The target is a pectinesterase inhibitor domain-containing protein from Dendrobium.

Target sequence: MKISSLLFALLILLHQQLPTVNASVEKICKQVALEKGGDYDFCLKSLQRDPKSSTASTAGLALIATRRAKEDFRSALATVKKLLRGNITDNDKSSLAVCAEVYDDGVYILREAIGAIRSGTRDDAITYLSASLTDVSTCSDTFDEFAANKTMVAKVDADAAKISTLALEIATLM

Starting minibinder sequence: EFKLTRSRLLKYFAARLPILDPTGDDEDKEEFERLFEEYADALENGDGDPLEVFIQFARDAREFRRRR

Predicted structure:
Amino acid sequence: MKISSLLFALLILLHQQLPTVNASVEKICKQVALEKGGDYDFCLKSLQRDPKSSTASTAGLALIATRRAKEDFRSALATVKKLLRGNITDNDKSSLAVCAEVYDDGVYILREAIGAIRSGTRDDAITYLSASLTDVSTCSDTFDEFAANKTMVAKVDADAAKISTLALEIATLM
Amino acid sequence: EFKLTRSRLLKYFAARLPILDPTGDDEDKEEFERLFEEYADALENGDGDPLEVFIQFARDAREFRRRR
Repeated sequence: MKISSLLFALLILLHQQLPTVNASVEKICKQVALEKGGDYDFCLKSLQRDPKSSTASTAGLALIATRRAKEDFRSALATVKKLLRGNITDNDKSSLAVCAEVYDDGVYILREAIGAIRSGTRDDAITYLSASLTDVSTCSDTFDEFAANKTMVAKVDADAAKISTLALEIATLM
Repeated sequence: EFKLTRSRLLKYFAARLPILDPTGDDEDKEEFERLFEEYADALENGDGDPLEVFIQFARDAREFRRRR
């Protein structure tokens, strides 16, 4: 085999050795970034965590992101419940009580979003995902309303917001 | 006056209205709107703790959705 043919074959293999992202994940994350103003790197990182993403349709990728959002809402709820049992101010308690209610609602809403994606009812899925984003914004906004310490939930609320936004962006591409 | 809390209630309601009424103009939409107005009136009249009013509305909206 000539050296130029071996280098060409190696370059093709190196191109195909990109991190386990298949064409559909990279394509969807490019569309999210270009068409929805989304975060390309976060999209790749979030979807690549699920090995099923390599063979998923757009609806399958929306499902992966929505299930991840549900897990993040469940984790956020657990964090808030733990904080409510601690030694906190009355203002923190008021804000955390709102957060607990909206994260619990968000777990339910995202379960419905999963069902809508699986049944092919795109507009319902978008509606449920949009509602889950109002849960996140309601939690963060209540800390401002009660002049409470927002740092207690900053990470879990931001994580829930980012993944729910991604799930919605992918769902709009279905 | 609890304008900030009322604004959150309106935001919460608006996001849920399309979920309840995929076919439009049915009794469920009117009943849900009536539910919102009851809680909004409670906030305006100072009936109870505004935090508890919001939390109870969120729970009733969730339960209303489950029955549909």

All structures and outcomes here are computed predictions about the binding interface, not measurements.

Does the Phe54Met, Arg62Glu mutant gain or lose predicted affinity compared with the starting binder? It loses affinity, and no reliable complex emerges. In the binder's third helix, Phe54 rests on the target's Val98 and Thr138, while Arg62 forms a salt bridge with its Asp104. Glutamate may be repelled there, though the loss of the aromatic ring could also matter.

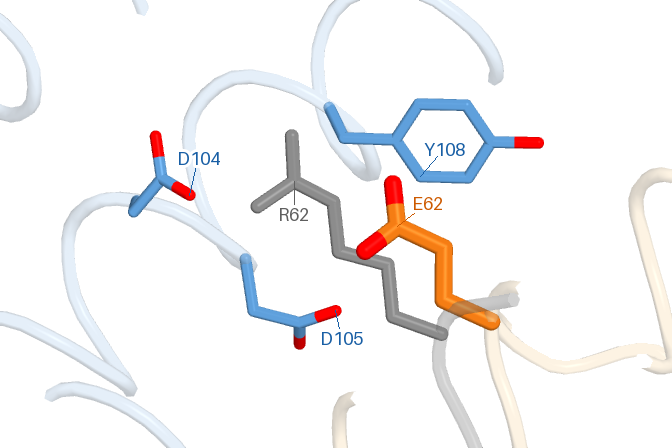
Arg62Glu is overlaid on the earlier pose near Asp104, Asp105 and Tyr108, with the old side chain gray, the new one orange and target residues blue. Only one of the repeated predictions is pictured each time, with dashes for its possible hydrogen bonds; some don't hold up in repeat predictions, and the text doesn't count them.

Is Arg59Glu with Arg66Gln likely to strengthen binding? No, it probably weakens it, and the mutant's placement is uncertain. Both arginines belong to the third helix, where Arg59 pairs with the target's Glu101 and Arg66 leans on its Tyr108. Reversing the first charge plausibly turns attraction into repulsion, but neither mutation is tested alone.

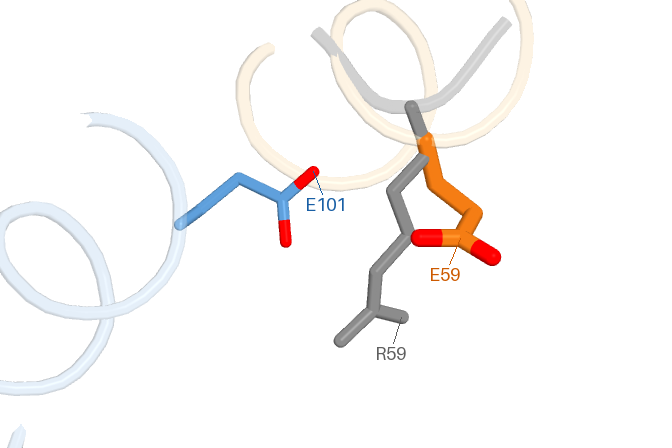
Arg59Glu is shown with the target's Glu101.

Would Arg16Trp, Ile55His and Arg65Leu make the binder better or worse at binding? Worse, by prediction, with no dependable bound structure. Arg16, in the first helix, forms salt bridges with the target's Asp105 and Asp135, and Arg65, in the third, also pairs with Asp105. Uncharged replacements cannot keep these pairings. Histidine meanwhile brings polarity where Ile55 meets the target's Ala97 and Glu101.

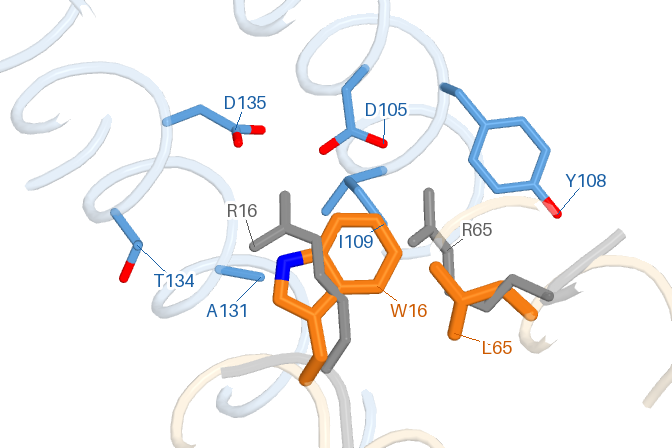
Arg16Trp and Arg65Leu appear near the target's Asp105, Tyr108, Ile109 and Asp135.

Up, down or flat: how does Arg62Lys affect predicted binding? Flat. Lysine keeps the salt bridge to the target's Asp104, adds one to Glu101 and touches Asp105. Either positive side chain seems to suit this acidic patch, and the starting design remains the incumbent.

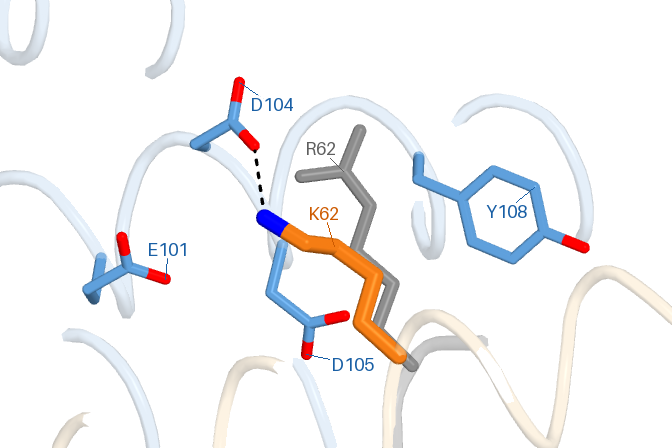
Arg62Lys is shown with the target's Glu101, Asp104, Asp105 and Tyr108.

Do Arg8Ile, Ile19Val and Ile55Leu damage the interface? No, they likely benefit binding, and this mutant becomes the incumbent. In the first helix, Ile8 gives up arginine's salt bridges to the target's Asp141 and Glu145 but still touches Asp141, while Val19 keeps the target's Tyr128 and lets go of Thr127. Leu55 meets the same target residues as isoleucine. Elsewhere, the binder's Arg62 gains a salt bridge to Asp105 and its Arg59 loses Glu101. These contacts do not clearly explain the gain, and no single mutation can take the credit.

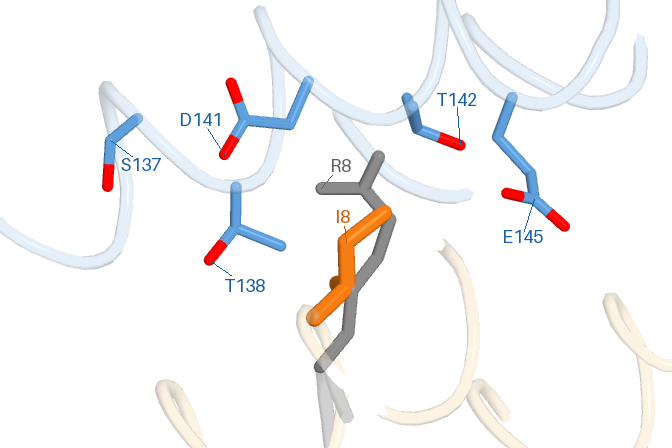
Arg8Ile is shown near the target's Thr138, Asp141, Thr142 and Glu145.

On this new incumbent, does Arg62Lys gain or lose modelled affinity? It gains affinity and is carried forward. Arginine here forms salt bridges with the target's Glu101, Asp104 and Asp105, whereas lysine pairs only with Glu101 and lies against Asp105. The contacts do not account for the improvement, but the same mutation evidently fares differently in different backgrounds.

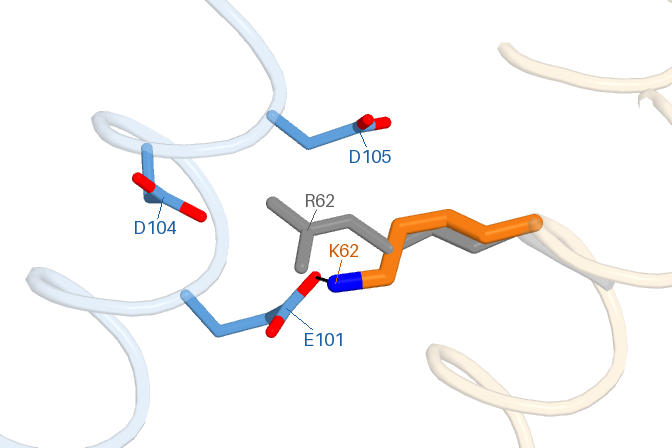
Arg62Lys is shown beside the target's Glu101, Asp104 and Asp105.

Are Leu4Phe, Arg16Gln and Phe54Lys likely to strengthen binding? No, they probably weaken it greatly, and the complex cannot be modelled with confidence. Leu4, early in the first helix, has no stable contact to lose. Glutamine, however, lacks the charge that ties Arg16 to the target's Asp105 and Asp135, and lysine brings a charge to where Phe54 covers the target's nonpolar Val98 and Val102. Either could be costly.

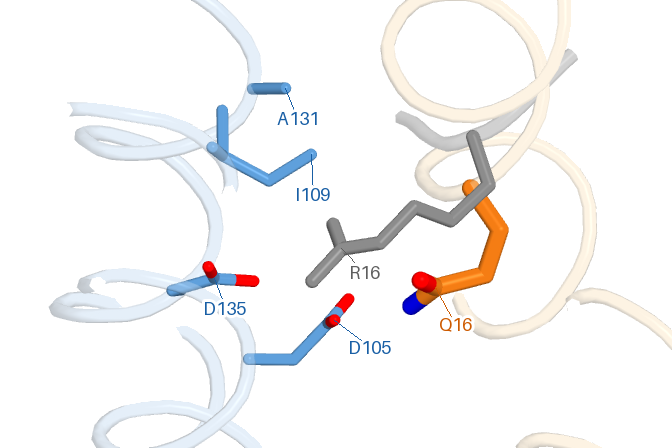
Arg16Gln is overlaid on the earlier pose near the target's Asp105, Ile109, Ala131 and Asp135.

Would Lys11Leu with Leu55Val help the binder hold the target, or hinder it? Hinder it, the prediction says. Lys11, in the first helix, touches the target's Thr134, hydrogen-bonds to Ser137 and forms a salt bridge with Asp141, none of which leucine maintains. Val55 keeps the target's Glu101 and adds Ala97 and Val98. The lost lysine contacts look the likelier cause, although the mutations are not separated.

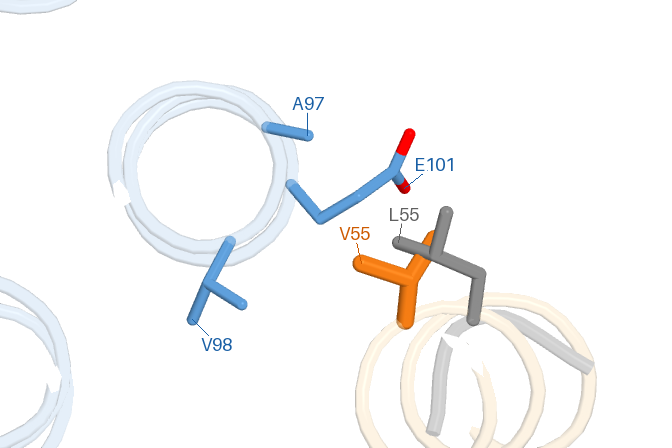
Leu55Val is shown with the target's Ala97, Val98 and Glu101.

Does Tyr12Met send predicted binding up, down or neither? Down. Tyr12 extends from the first helix to the target's Val102, while methionine finds no lasting partner. A broad, rigid ring probably fills this space better than a slender, flexible chain.

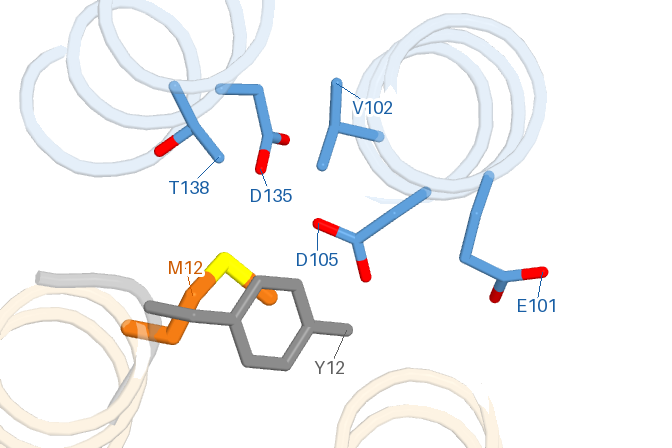
Tyr12Met is shown among the target's Glu101, Val102, Asp105, Asp135 and Thr138.

Do Arg16Tyr, Pro18Ala and Phe54Val harm the interface? Yes, binding likely suffers severely, and no trustworthy placement is found. Tyrosine cannot replace Arg16's salt bridges to the target's Asp105 and Asp135, and valine has much less surface than Phe54 to offer its Val98 and Val102. Pro18 only grazes the target's Thr127, though replacing it could alter the shape of the first helix.

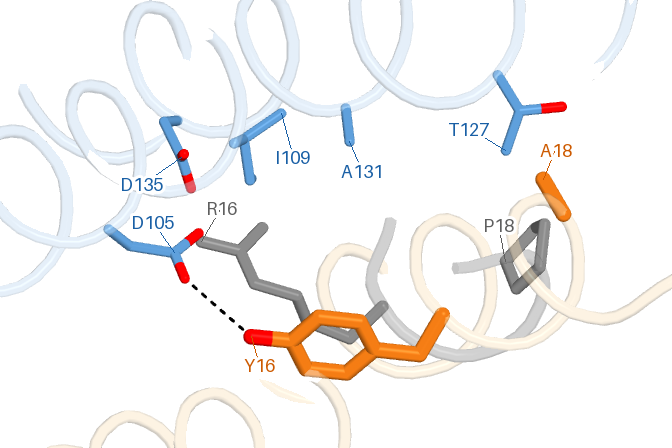
Arg16Tyr and Pro18Ala appear near the target's Asp105, Thr127, Ala131 and Asp135.

Does the Val19Pro, Leu55Ile mutant gain or lose computed affinity? It loses a great deal, and its bound position is unresolved. In the incumbent, Val19 touches the target's Tyr128 and Leu55 its Glu101. Isoleucine is accommodated at position 55 in the starting design, so suspicion falls on the proline, which directly follows Pro18 and may distort the end of the first helix.

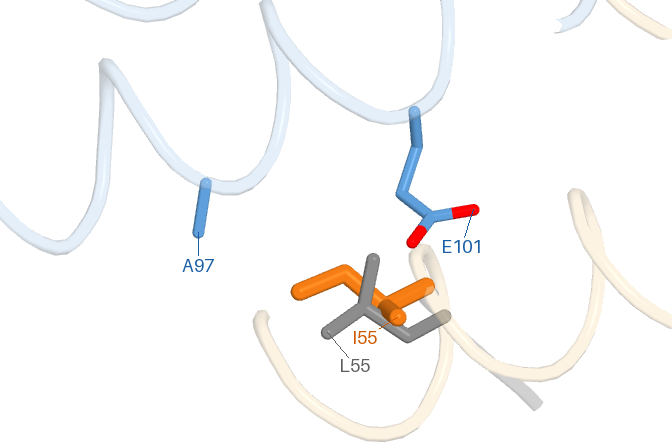
Leu55Ile is shown with the target's Ala97 and Glu101.

Is Leu4Gly with Leu51Lys likely to strengthen binding? Yes, likely by a large margin, and this mutant becomes the incumbent. Where Leu4 has no stable partner, the backbone of Gly4 hydrogen-bonds to the target's Glu145. Near the start of the third helix, Lys51 keeps leucine's contact with the target's Ser94 and also reaches Phe146. The binder's Phe54 gains Thr142 and Phe146 and its Tyr12 gains Thr138, although Ala15 and Leu55 each give up some contact. The two mutations together may let this end of the binder settle closer.

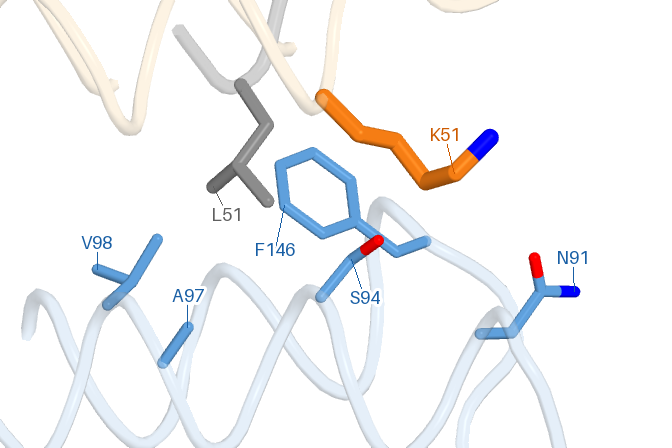
Leu51Lys is shown with the target's Asn91, Ser94, Ala97, Val98 and Phe146.

Would Lys51Thr make the binder better or worse at binding? Worse, as modelled. Threonine still touches the target's Ser94 and Phe146, so the immediate partners do not explain the drop. Some contacts appear elsewhere, but the binder's Phe2 and Gly4 lose Glu145 and its Tyr12 loses Thr138. The short, branched side chain may seat the binder differently.

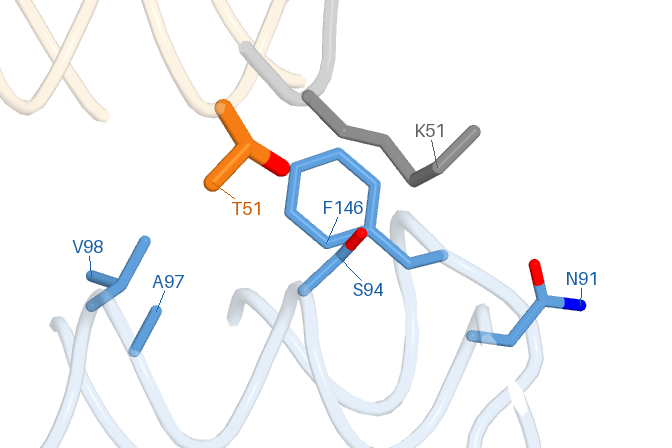
Lys51Thr is shown near the target's Ser94, Val98 and Phe146.

Up, down or flat: what does Glu1Ser do to predicted binding? Flat, so the incumbent stays. Glu1, at the binder's tip, has no steady partner, whereas serine hydrogen-bonds to the target's Glu145 through both backbone and side chain. In exchange, Phe2's contact and the backbone bonds from Gly4 and Thr5 to that glutamate disappear. One grip seems simply to replace another.

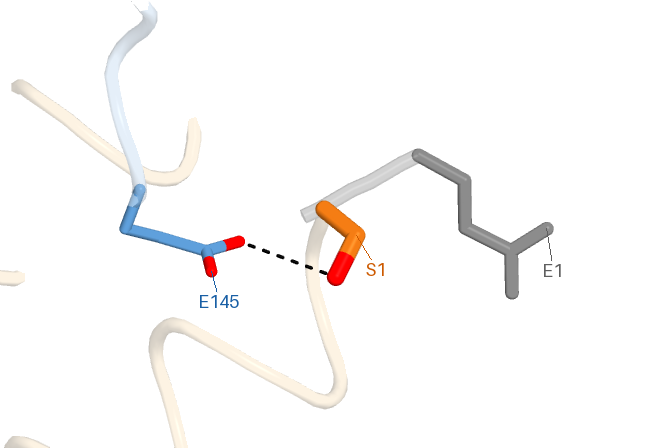
Glu1Ser is shown with the target's Glu145.

Does Ser7Arg with Arg16Ser damage the interface? Yes, binding likely suffers. Position 7, in the first helix, makes no lasting contact with the target with either residue. Ser16 loses arginine's salt bridges to the target's Asp105 and Asp135 and its hydrogen bond to the backbone of Ala131, and the binder's hold on Glu145 also loosens. Serine is probably too short, besides being uncharged, to serve this site.

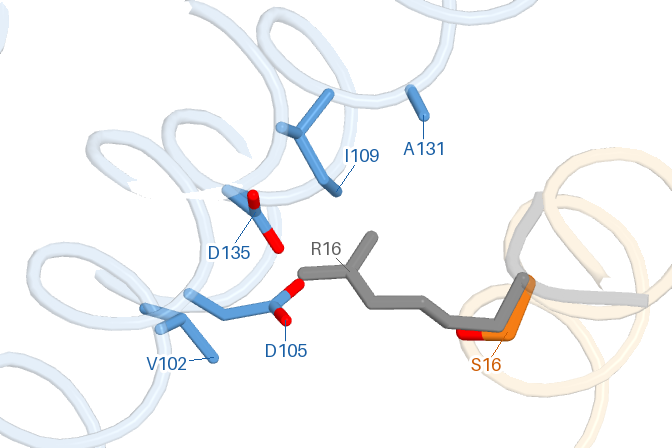
Arg16Ser is shown near the target's Asp105, Ile109, Ala131 and Asp135.

Do Tyr12Gln, Pro22Ala and Pro50Leu raise or lower predicted affinity? They lower it sharply, leaving no credible model of the complex. Glutamine removes the ring that Tyr12 sets against the target's Val102 and Thr138. Pro22, in a loop, only brushes the target's Tyr128, and Pro50, at the start of the third helix, makes no stable contact, but either proline could help shape the binder.

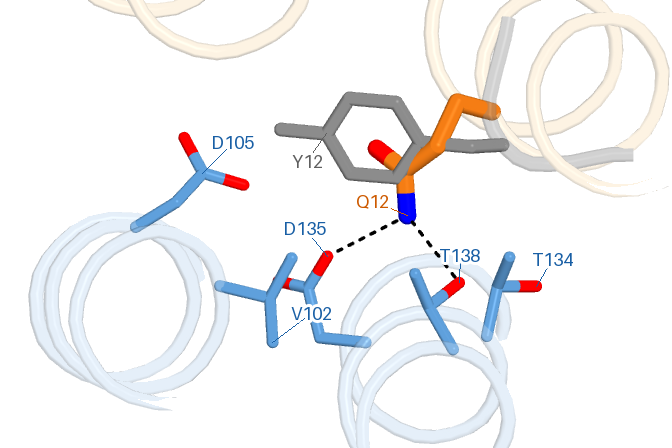
Tyr12Gln is shown among the target's Val102, Asp105, Thr134, Asp135 and Thr138.

Is Pro50Leu alone likely to strengthen binding? No, it probably weakens it greatly. Neither residue has a steady target contact, yet the binder's Phe54 loses Thr142 and Phe146 and its Arg66 loses a salt bridge to Asp104. Proline often suits the first turn of a helix, and here it may set the angle at which the third helix meets the target. This mutation could by itself account for much of the preceding loss.

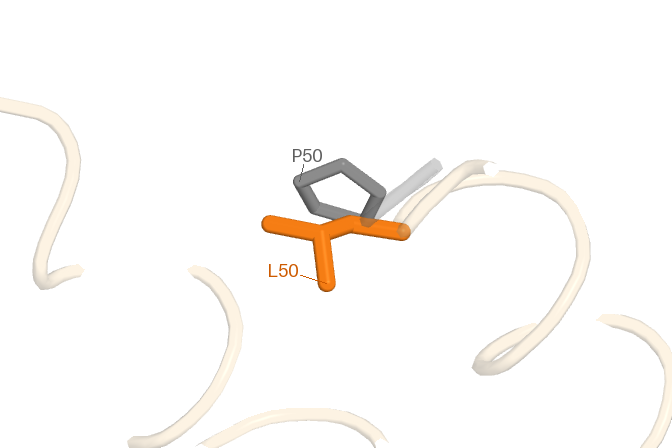
Pro50Leu is shown with no target residue close enough to be drawn.

Would Arg6Leu with Thr23Glu give the binder a stronger or a weaker hold on the target? Much weaker, by prediction. Neither Arg6, in the first helix, nor Thr23, in a loop, has a lasting target contact, and Glu23 makes none either. The binder shifts, with Leu6 meeting the target's Leu14 while Phe2, Gly4 and Thr5 lose interactions with Glu145. A newly exposed hydrophobic side chain may favor a poorer arrangement, though it is not tested alone.

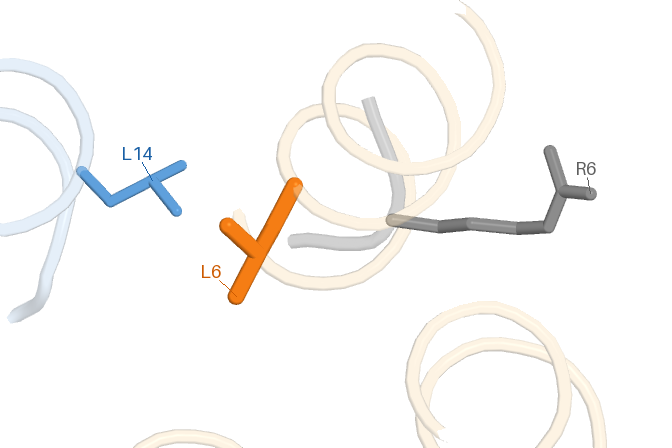
Arg6Leu is shown with the target's Leu14, with the old binder overlaid on the new pose.

The best design overall carries Leu4Gly, Arg8Ile, Ile19Val, Leu51Lys, Ile55Leu and Arg62Lys. It is predicted to bind far better than the starting design, with a confidently modelled interface.

Final sequence: EFKGTRSILLKYFAARLPVLDPTGDDEDKEEFERLFEEYADALENGDGDPKEVFLQFARDAKEFRRRR

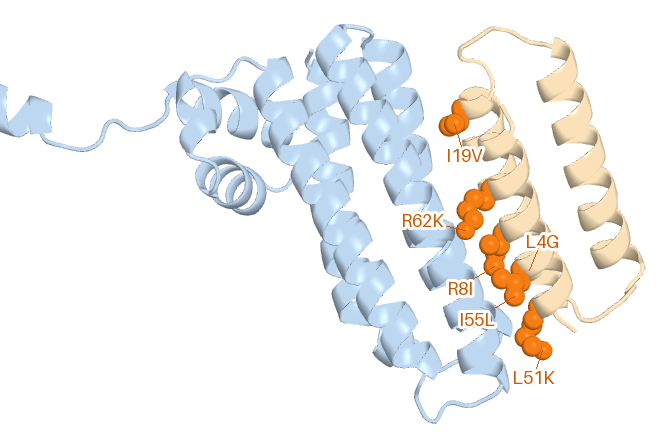
The final complex shows the target in pale blue and the binder in pale orange, with side chains that differ from the start as orange spheres.

What, then, does this target want from a binder? The predictions favor positive side chains facing its acidic Glu101, Asp104, Asp105 and Asp135, supplied by the binder's Arg16, Arg59, Lys62, Arg65 and Arg66. They also favor aromatic rings at binder positions 12 and 54, covering the target's Val98, Val102, Thr138, Thr142 and Phe146. The case for Tyr12 includes a single mutation, while those for Arg16 and Phe54 rest on combinations.

Around this core, the favored design sets aliphatic Ile8, Val19 and Leu55 against the target's Asp141, Tyr128 and Val98, respectively. Lysine does better than threonine at position 51, beside the target's Ser94 and Phe146, and the backbone at Gly4 and Thr5 hydrogen-bonds to the target's Glu145. The predictions argue against acids facing the acidic patch, against giving up Arg16 or either ring, and against replacing Pro50, which matters without steadily touching the target. More tentatively, they discourage proline at position 19 and leucine at positions 6 and 11.